The target is a DUF35 domain-containing protein from Kocuria, possibly a single domain of it: MVIEVELREWEQQCCGEPFRIGSTVTWKLVARDPGEDSGRPVPGYWAEHHDQTPEHVPHLPVTGVVRSAQALHYAFDEGANPGEMIIRPGSEVAVELDAVPGAGTQLPGCTREHEVLAYRVQLEVADDAVLPVYVPDE

The starting binder is a nanobody: ELQLVESGGGLVQAGGSLTVSCAASGFTDDSYIQGWSRQAPGKERELVAYIPPNGSTKYEDTVKGRFTISRDNAKNTLYLQMNSLKPEDTAMYYCARFDAEDLAIRYWGQGTQVTVSG

Backbone model:
Amino acid sequence: MVIEVELREWEQQCCGEPFRIGSTVTWKLVARDPGEDSGRPVPGYWAEHHDQTPEHVPHLPVTGVVRSAQALHYAFDEGANPGEMIIRPGSEVAVELDAVPGAGTQLPGCTREHEVLAYRVQLEVADDAVLPVYVPDE
Amino acid sequence: ELQLVESGGGLVQAGGSLTVSCAASGFTDDSYIQGWSRQAPGKERELVAYIPPNGSTKYEDTVKGRFTISRDNAKNTLYLQMNSLKPEDTAMYYCARFDAEDLAIRYWGQGTQVTVSG
């Protein structure tokens, strides 16, 4: 089965190994909130590399093969508070990648336009793979 | 109210040193990436250095070895020590906090001017 995994760019730059289409990876996954607005055709997960997920939130290592990867670019607008910047609605641009760089790469540009915040990966896992369940934060 | 206030900017000769500070107030958790950016006249704002929640510092290539980012979480203050300053380091320096888990929101201060003559 194929699952959708998002990697926060700062976690990949901090602590991630480089990978490419066809790589086998093992990532600690956390299920995304199913109440998020999505036209997403597959289940969604976050990968976390910094070991700070609370104990009560299900998170576990999942092994799979990378089938696609995209860099997610966003623009920002001023928010309601002084100095606050919020993602501009509808500004996401997904750029297909053959490979995703690992830790120790250059800092990304930090402008109001076209900033990479995450990588979106389609990960092929075994049909009997154990995946984390979503638990509401209550 | 969430607020970031920079201080310590000024005029300095090329080859000199300067430390800028950022006092934060109203932030109630530790899930922020803390960093410095700068914007020179006629240029885009660029991220100069940051500290993610796990403490692993990162630097833009042209400042590596010259600039040091540090934080004092007890004082809720972020620092940028700048050594071997060059005229091209002249910029408005902004401190920033980015939510490490909710990527949708960023906070910036008003900036402090650093001018390197030389």

The site includes the target's helical Trp10, Gln13 and Cys14, a strand from Glu84 to Ile87, and Arg8 and Glu115 on other strands. Numbering runs sequentially along each chain, without an antibody scheme. All structures and binding effects here are computed rather than measured.

## Mutant 1

The binder changes are tyrosine 50 to methionine and proline 52 to valine, in CDR2, where the old residues touch target Leu107 and Trp10 respectively. In silico, the pair should raise affinity, and this mutant becomes the working design. Met50 meets target Cys14, while Val52 and now binder Phe98 touch target Trp10, suggesting a better hydrophobic fit.

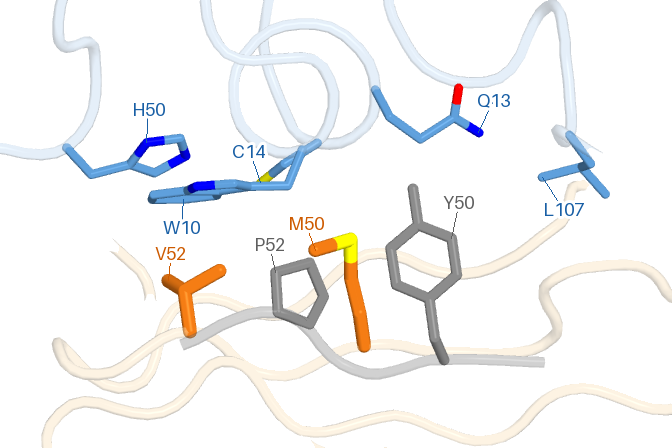
Tyrosine 50 to methionine and proline 52 to valine (old gray, new orange), with target Trp10, Cys14 and Leu107 in blue. The close-ups each come from a single predicted structure, whose polar contacts are dashed; a bond that most other predictions lack is treated as absent in the text.

## Mutant 2

Valine 52 to tyrosine and CDR3 glutamate 101 to aspartate alter residues touching target Trp10 and Arg8. By the model's reckoning, this mutant binds more weakly than the working design. Tyr52 adds target Cys14 and Asp101 forms a salt bridge with target Arg8, but binder Phe98 loses target Trp10, perhaps through crowding.

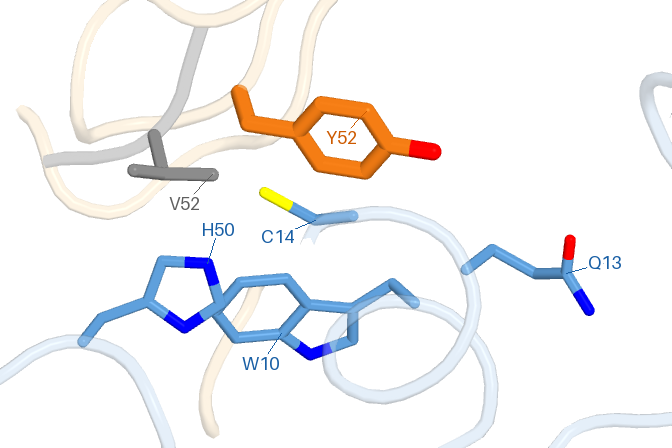
Valine 52 to tyrosine, with target Trp10 and Cys14.

## Mutant 3

Isoleucine 33 to phenylalanine (CDR1) and phenylalanine 98 to tryptophan (CDR3) enlarge two neighbors of target Trp10. The better predicted binder is the working design, by far. Phe33 still touches that tryptophan, but binder Trp98 and Val52 do not, and binder Ala100 loses its hydrogen bond to it. The larger rings probably overfill this space.

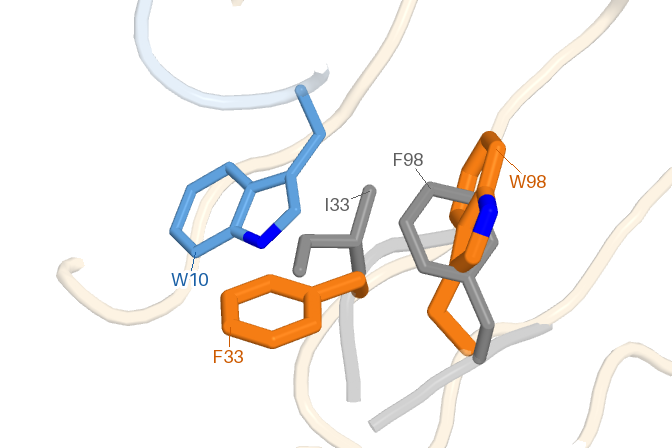
Isoleucine 33 to phenylalanine and phenylalanine 98 to tryptophan, with target Trp10.

## Mutant 4

Methionine 50 to tyrosine, beside target Cys14, accompanies alanine 104 to leucine in CDR3, beside target Ser38 and Ile87. In silico, these changes should lower affinity. Tyr50 hydrogen-bonds to the target's Cys14 backbone, but Leu104 keeps only the backbone bond to target Ile87. Lost packing may outweigh the new bond.

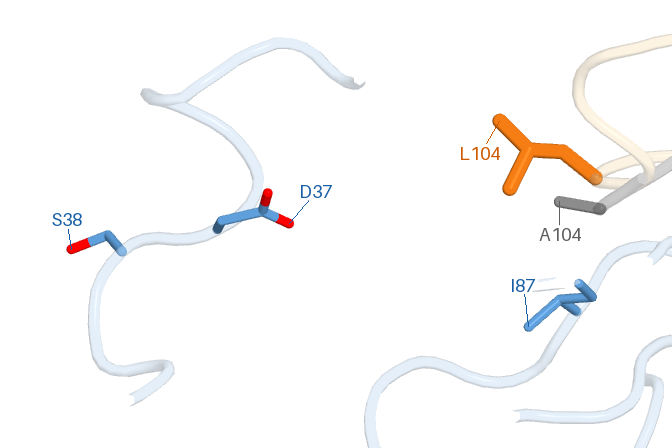
Alanine 104 to leucine, with target Ser38 and Ile87.

## Mutant 5

Phenylalanine 98 to arginine replaces a ring against target Trp10, and alanine 104 to histidine a methyl beside target Ser38 and Ile87. The model rates this mutant about level with the working design, which stays. Arg98 pairs with target Glu9, possibly offsetting the lost aromatic contact, and His104 retains target Ile87.

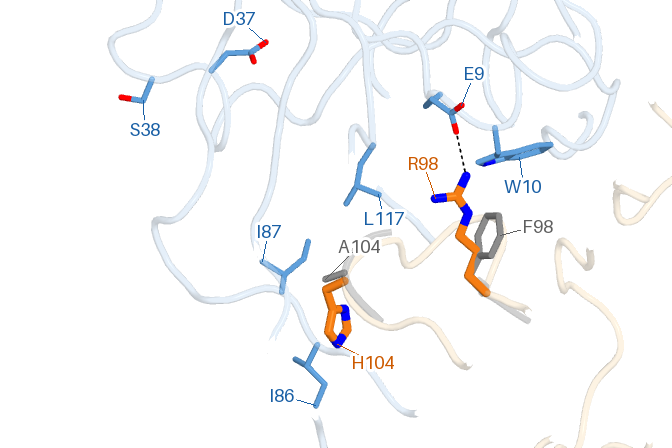
Phenylalanine 98 to arginine and alanine 104 to histidine, with target Glu9, Trp10 and Ile87.

## Mutant 6

Lysine 58 to tyrosine (CDR2) comes with arginine 106 to threonine (CDR3). The lysine touches target Cys14 and Ala103; the arginine rests on target Phe76 and pairs with target Glu115. Of the two designs, the working one is predicted to bind better. Tyr58 meets target Cys14, Cys15 and His50. Thr106 reaches target Pro108 but gives up both arginine contacts, a likely cost.

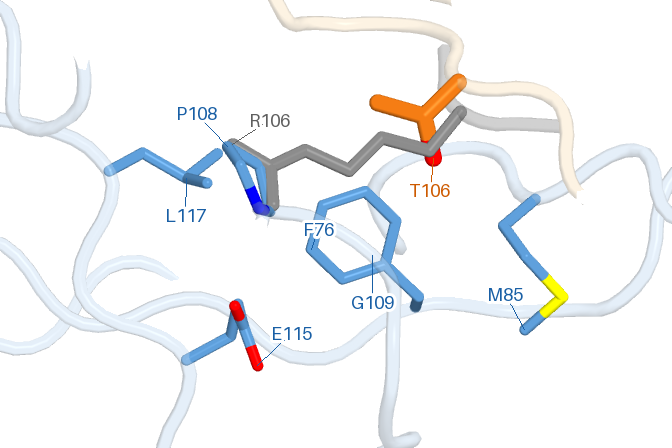
Arginine 106 to threonine, with target Phe76, Pro108 and Glu115.

## Mutant 7

Lysine 58 to tyrosine, beside target Cys14 and Ala103, now accompanies alanine 104 to aspartate, beside target Ser38 and Ile87. In silico, affinity should rise, and both changes are kept. Tyr58 lies against target Cys14 and Gly104, while Asp104 holds target Ile87. The ring may offer broader packing, now with binder Arg106 intact, though neither change is isolated.

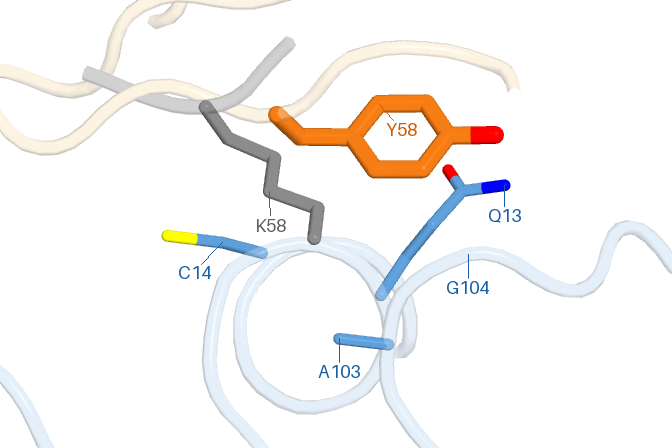
Lysine 58 to tyrosine, with target Cys14, Ala103 and Gly104.

## Mutant 8

Serine 56 to lysine alters a CDR2 residue grazing target His50, and leucine 103 to isoleucine a CDR3 residue against target Arg8 and Leu117. By the model's reckoning, binding is about as good, and neither is kept. Lys56 gains target Cys15 while Ile103 loses target Arg8, effects that may cancel.

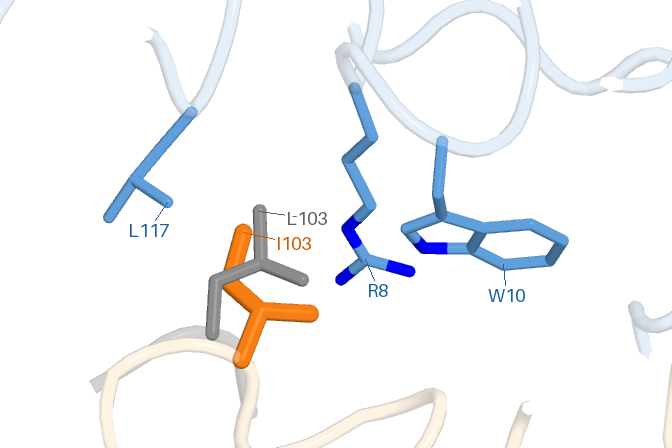
Leucine 103 to isoleucine, with target Arg8 and Leu117.

## Mutant 9

In CDR2, asparagine 54 to phenylalanine joins tyrosine 58 to serine. The asparagine skims target His50 and Gln52; the tyrosine covers target Cys14 and Gly104. The working design is much the better predicted binder. Phe54 meets target Gln52, but Ser58 hardly reaches target Cys14 and binder Phe98 loses target Trp10. Lost aromatic packing is a plausible cause.

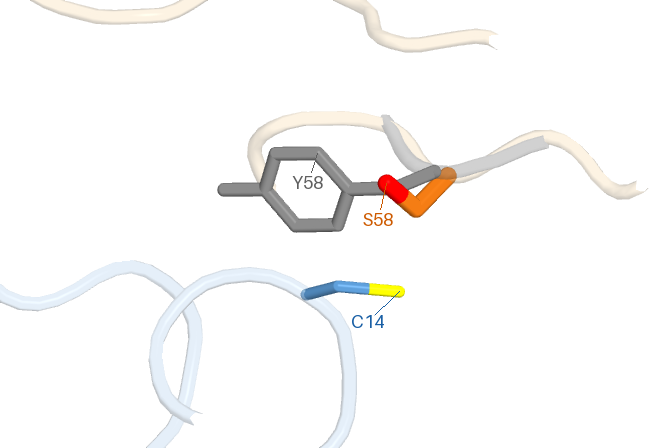
Tyrosine 58 to serine near target Cys14, with the old binder overlaid on the new pose.

## Mutant 10

Valine 52 to tyrosine and aspartate 104 to tryptophan enlarge residues touching target Trp10 and Ile87. In silico, the pair should lower affinity. Both contacts persist and Tyr52 adds target Cys14, so the contacts leave the decline unexplained.

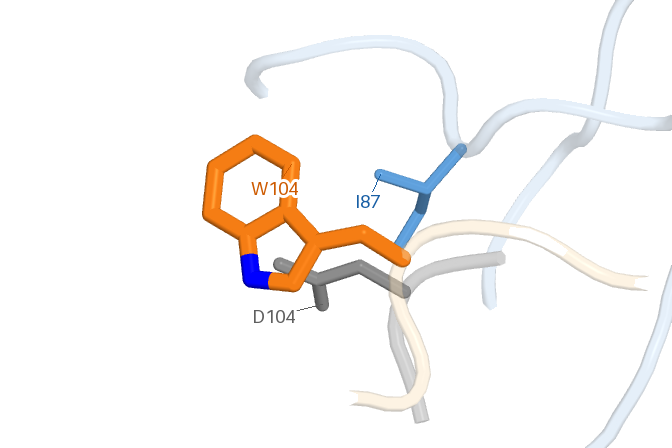
Aspartate 104 to tryptophan, with target Ile87.

## Mutant 11

Tyrosine 58 to leucine replaces the ring on target Cys14 and Gly104, and tyrosine 107 to serine a CDR3 ring that contacts and hydrogen-bonds to target Glu84. The modelled mutant binds far more weakly. Leu58 touches target Gln13, Ala103 and Gly104, Ser107 only brushes the target, and binder Phe98 loses target Trp10. Either missing ring could be responsible.

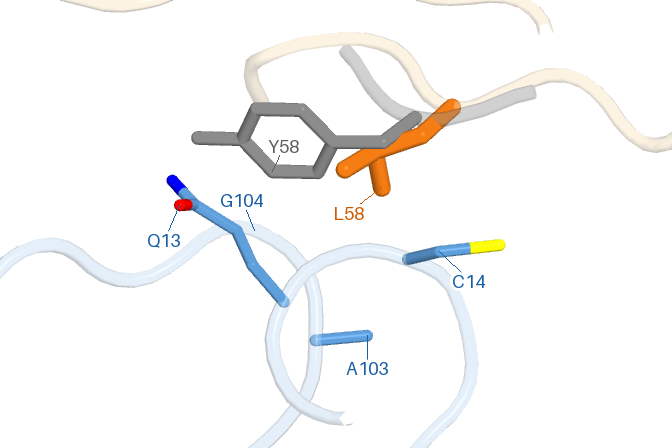
Tyrosine 58 to leucine, with target Gln13, Cys14 and Gly104.

## Mutant 12

Serine 56 to asparagine, at the fringe of target His50, accompanies aspartate 104 to serine, against target Ile87. Neither design is clearly the better predicted binder, so the working design stands. Contacts are unchanged, suggesting that binder position 104 needs no charge.

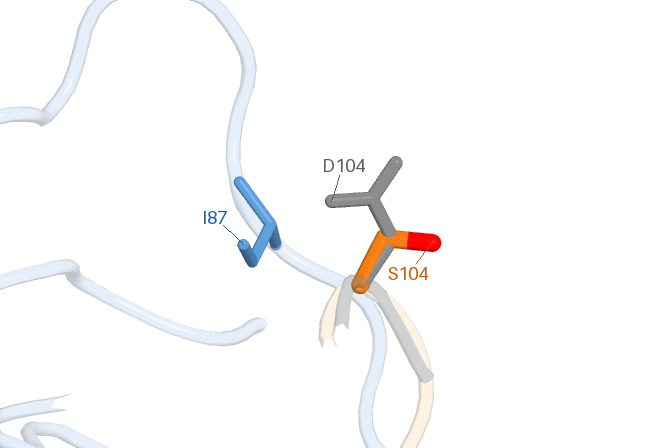
Aspartate 104 to serine, with target Ile87.

## Mutant 13

Isoleucine 105 to tyrosine, against target Glu84 and Ile86, joins arginine 106 to tryptophan, against target Phe76 and Glu115. In silico, these CDR3 changes should sharply lower affinity. Tyr105 keeps the same partners, while Trp106 adds target Pro108, Gly109 and Leu117 but forfeits the salt bridge. Extra packing may be a poor substitute for charge pairing.

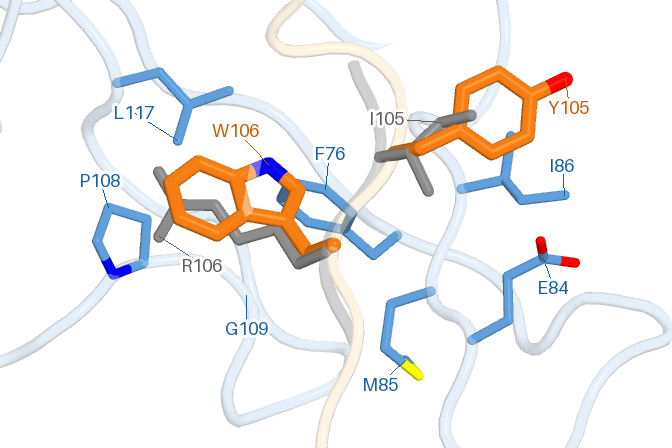
Isoleucine 105 to tyrosine and arginine 106 to tryptophan, with target Phe76, Glu84 and Ile86.

## Mutant 14

Isoleucine 33 to valine trims a neighbor of target Trp10, and aspartate 99 to asparagine neutralizes a CDR3 residue without lasting target contact. By the model's reckoning, this mutant binds more strongly, and it becomes the working design. Val33 retains target Trp10, Asn99 remains unengaged, and binder Val52 gains target His50. The loops may settle differently, but the contacts explain little.

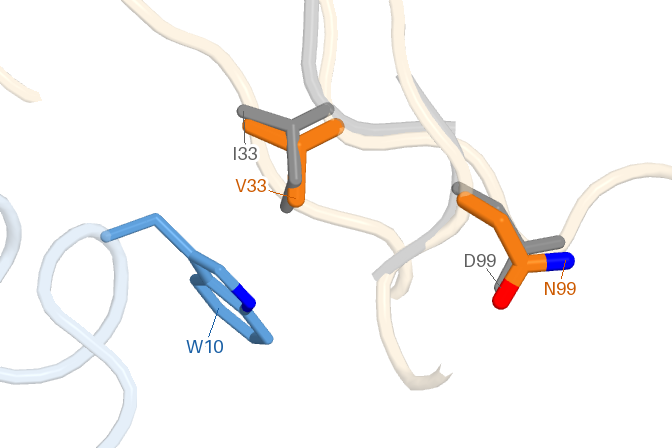
Isoleucine 33 to valine and aspartate 99 to asparagine, with target Trp10.

## Mutant 15

Serine 31 to asparagine alters a CDR1 residue with no stable target partner, and phenylalanine 98 to tyrosine a ring against target Trp10. Neither design is predicted to bind appreciably better, and the changes are dropped. Asn31 finds no partner and Tyr98 keeps the ring contact, so the hydroxyl appears tolerated.

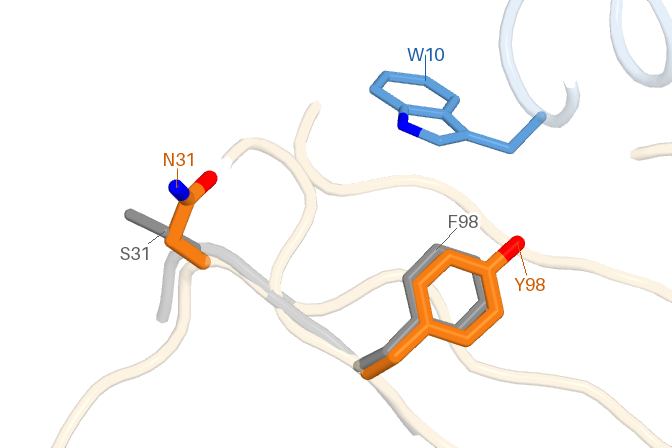
Serine 31 to asparagine and phenylalanine 98 to tyrosine, with target Trp10.

## Mutant 16

Glutamate 101 to aspartate and aspartate 104 to serine alter residues with backbone hydrogen bonds to target Arg8 and Ile87. In silico, affinity should hardly move, and neither is kept. Ser104 keeps its bond and adds packing on target Ile87. Asp101 forms a salt bridge with target Arg8, perhaps merely trading one polar interaction for another.

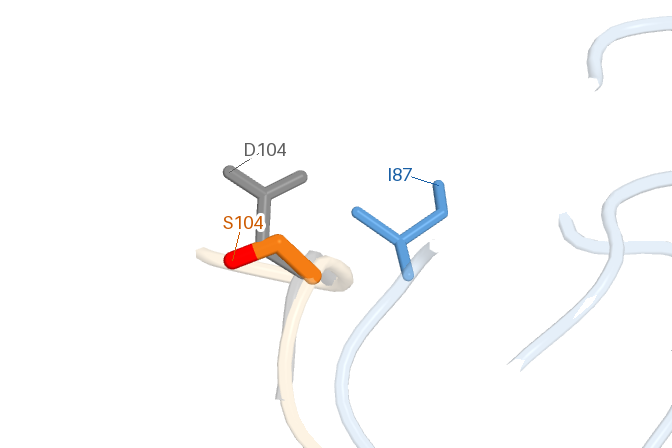
Aspartate 104 to serine, with target Ile87.

## Mutant 17

Glutamate 101 to threonine, beside target Arg8, accompanies arginine 106 to lysine, beside target Phe76 and Glu115. The model finds this mutant about as good as the working design, which stays. Thr101 adds packing against target Arg8. Lys106 loses target Phe76 but preserves the salt bridge, suggesting that positive charge matters most here.

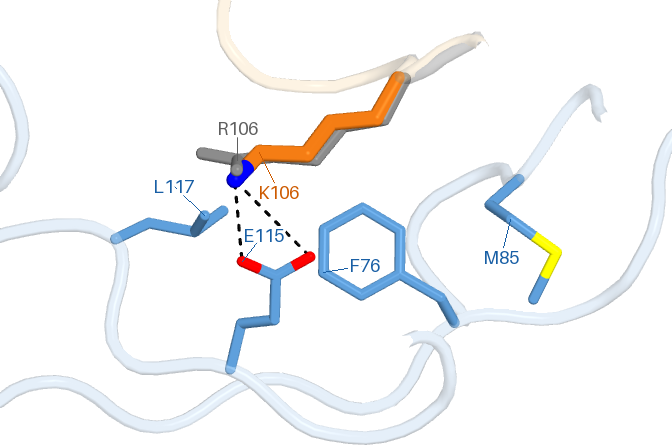
Arginine 106 to lysine, with target Phe76, Met85 and Glu115.

## The resulting design

The best design is mutant 14, predicted to bind far better than the start. It carries binder Val33, Met50, Val52, Tyr58, Asn99 and Asp104, and its interface is modelled with confidence.

Its sequence is: ELQLVESGGGLVQAGGSLTVSCAASGFTDDSYVQGWSRQAPGKERELVAMIVPNGSTYYEDTVKGRFTISRDNAKNTLYLQMNSLKPEDTAMYYCARFNAEDLDIRYWGQGTQVTVSG

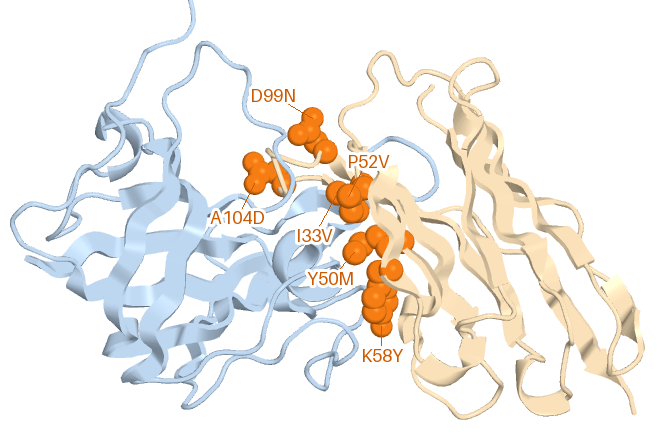
The final complex, target pale blue and binder pale orange, with side chains that differ from the start as orange spheres.

Because changes came in pairs, preferences at single positions remain inferences. Around target Trp10 and Cys14, the predictions favor modest hydrophobic side chains at binder positions 33, 50 and 52, with tyrosine at 58. Position 98 accepts phenylalanine or tyrosine, and apparently arginine. Backbone hydrogen bonds join binder residues 104, 106 and 108 to target Ile87, Met85 and Gly83. Along this stretch, the predictions favor a positive residue at 106 for target Glu115, and tyrosine at 107 for target Glu84. Binder positions 56, 101 and 104 tolerate several polar residues.

The predictions argue against enlarging binder residues 33 and 98 together, placing tyrosine at 52 or a bulky hydrophobe at 104, and removing the charge at 106 or the rings at 58 and 107.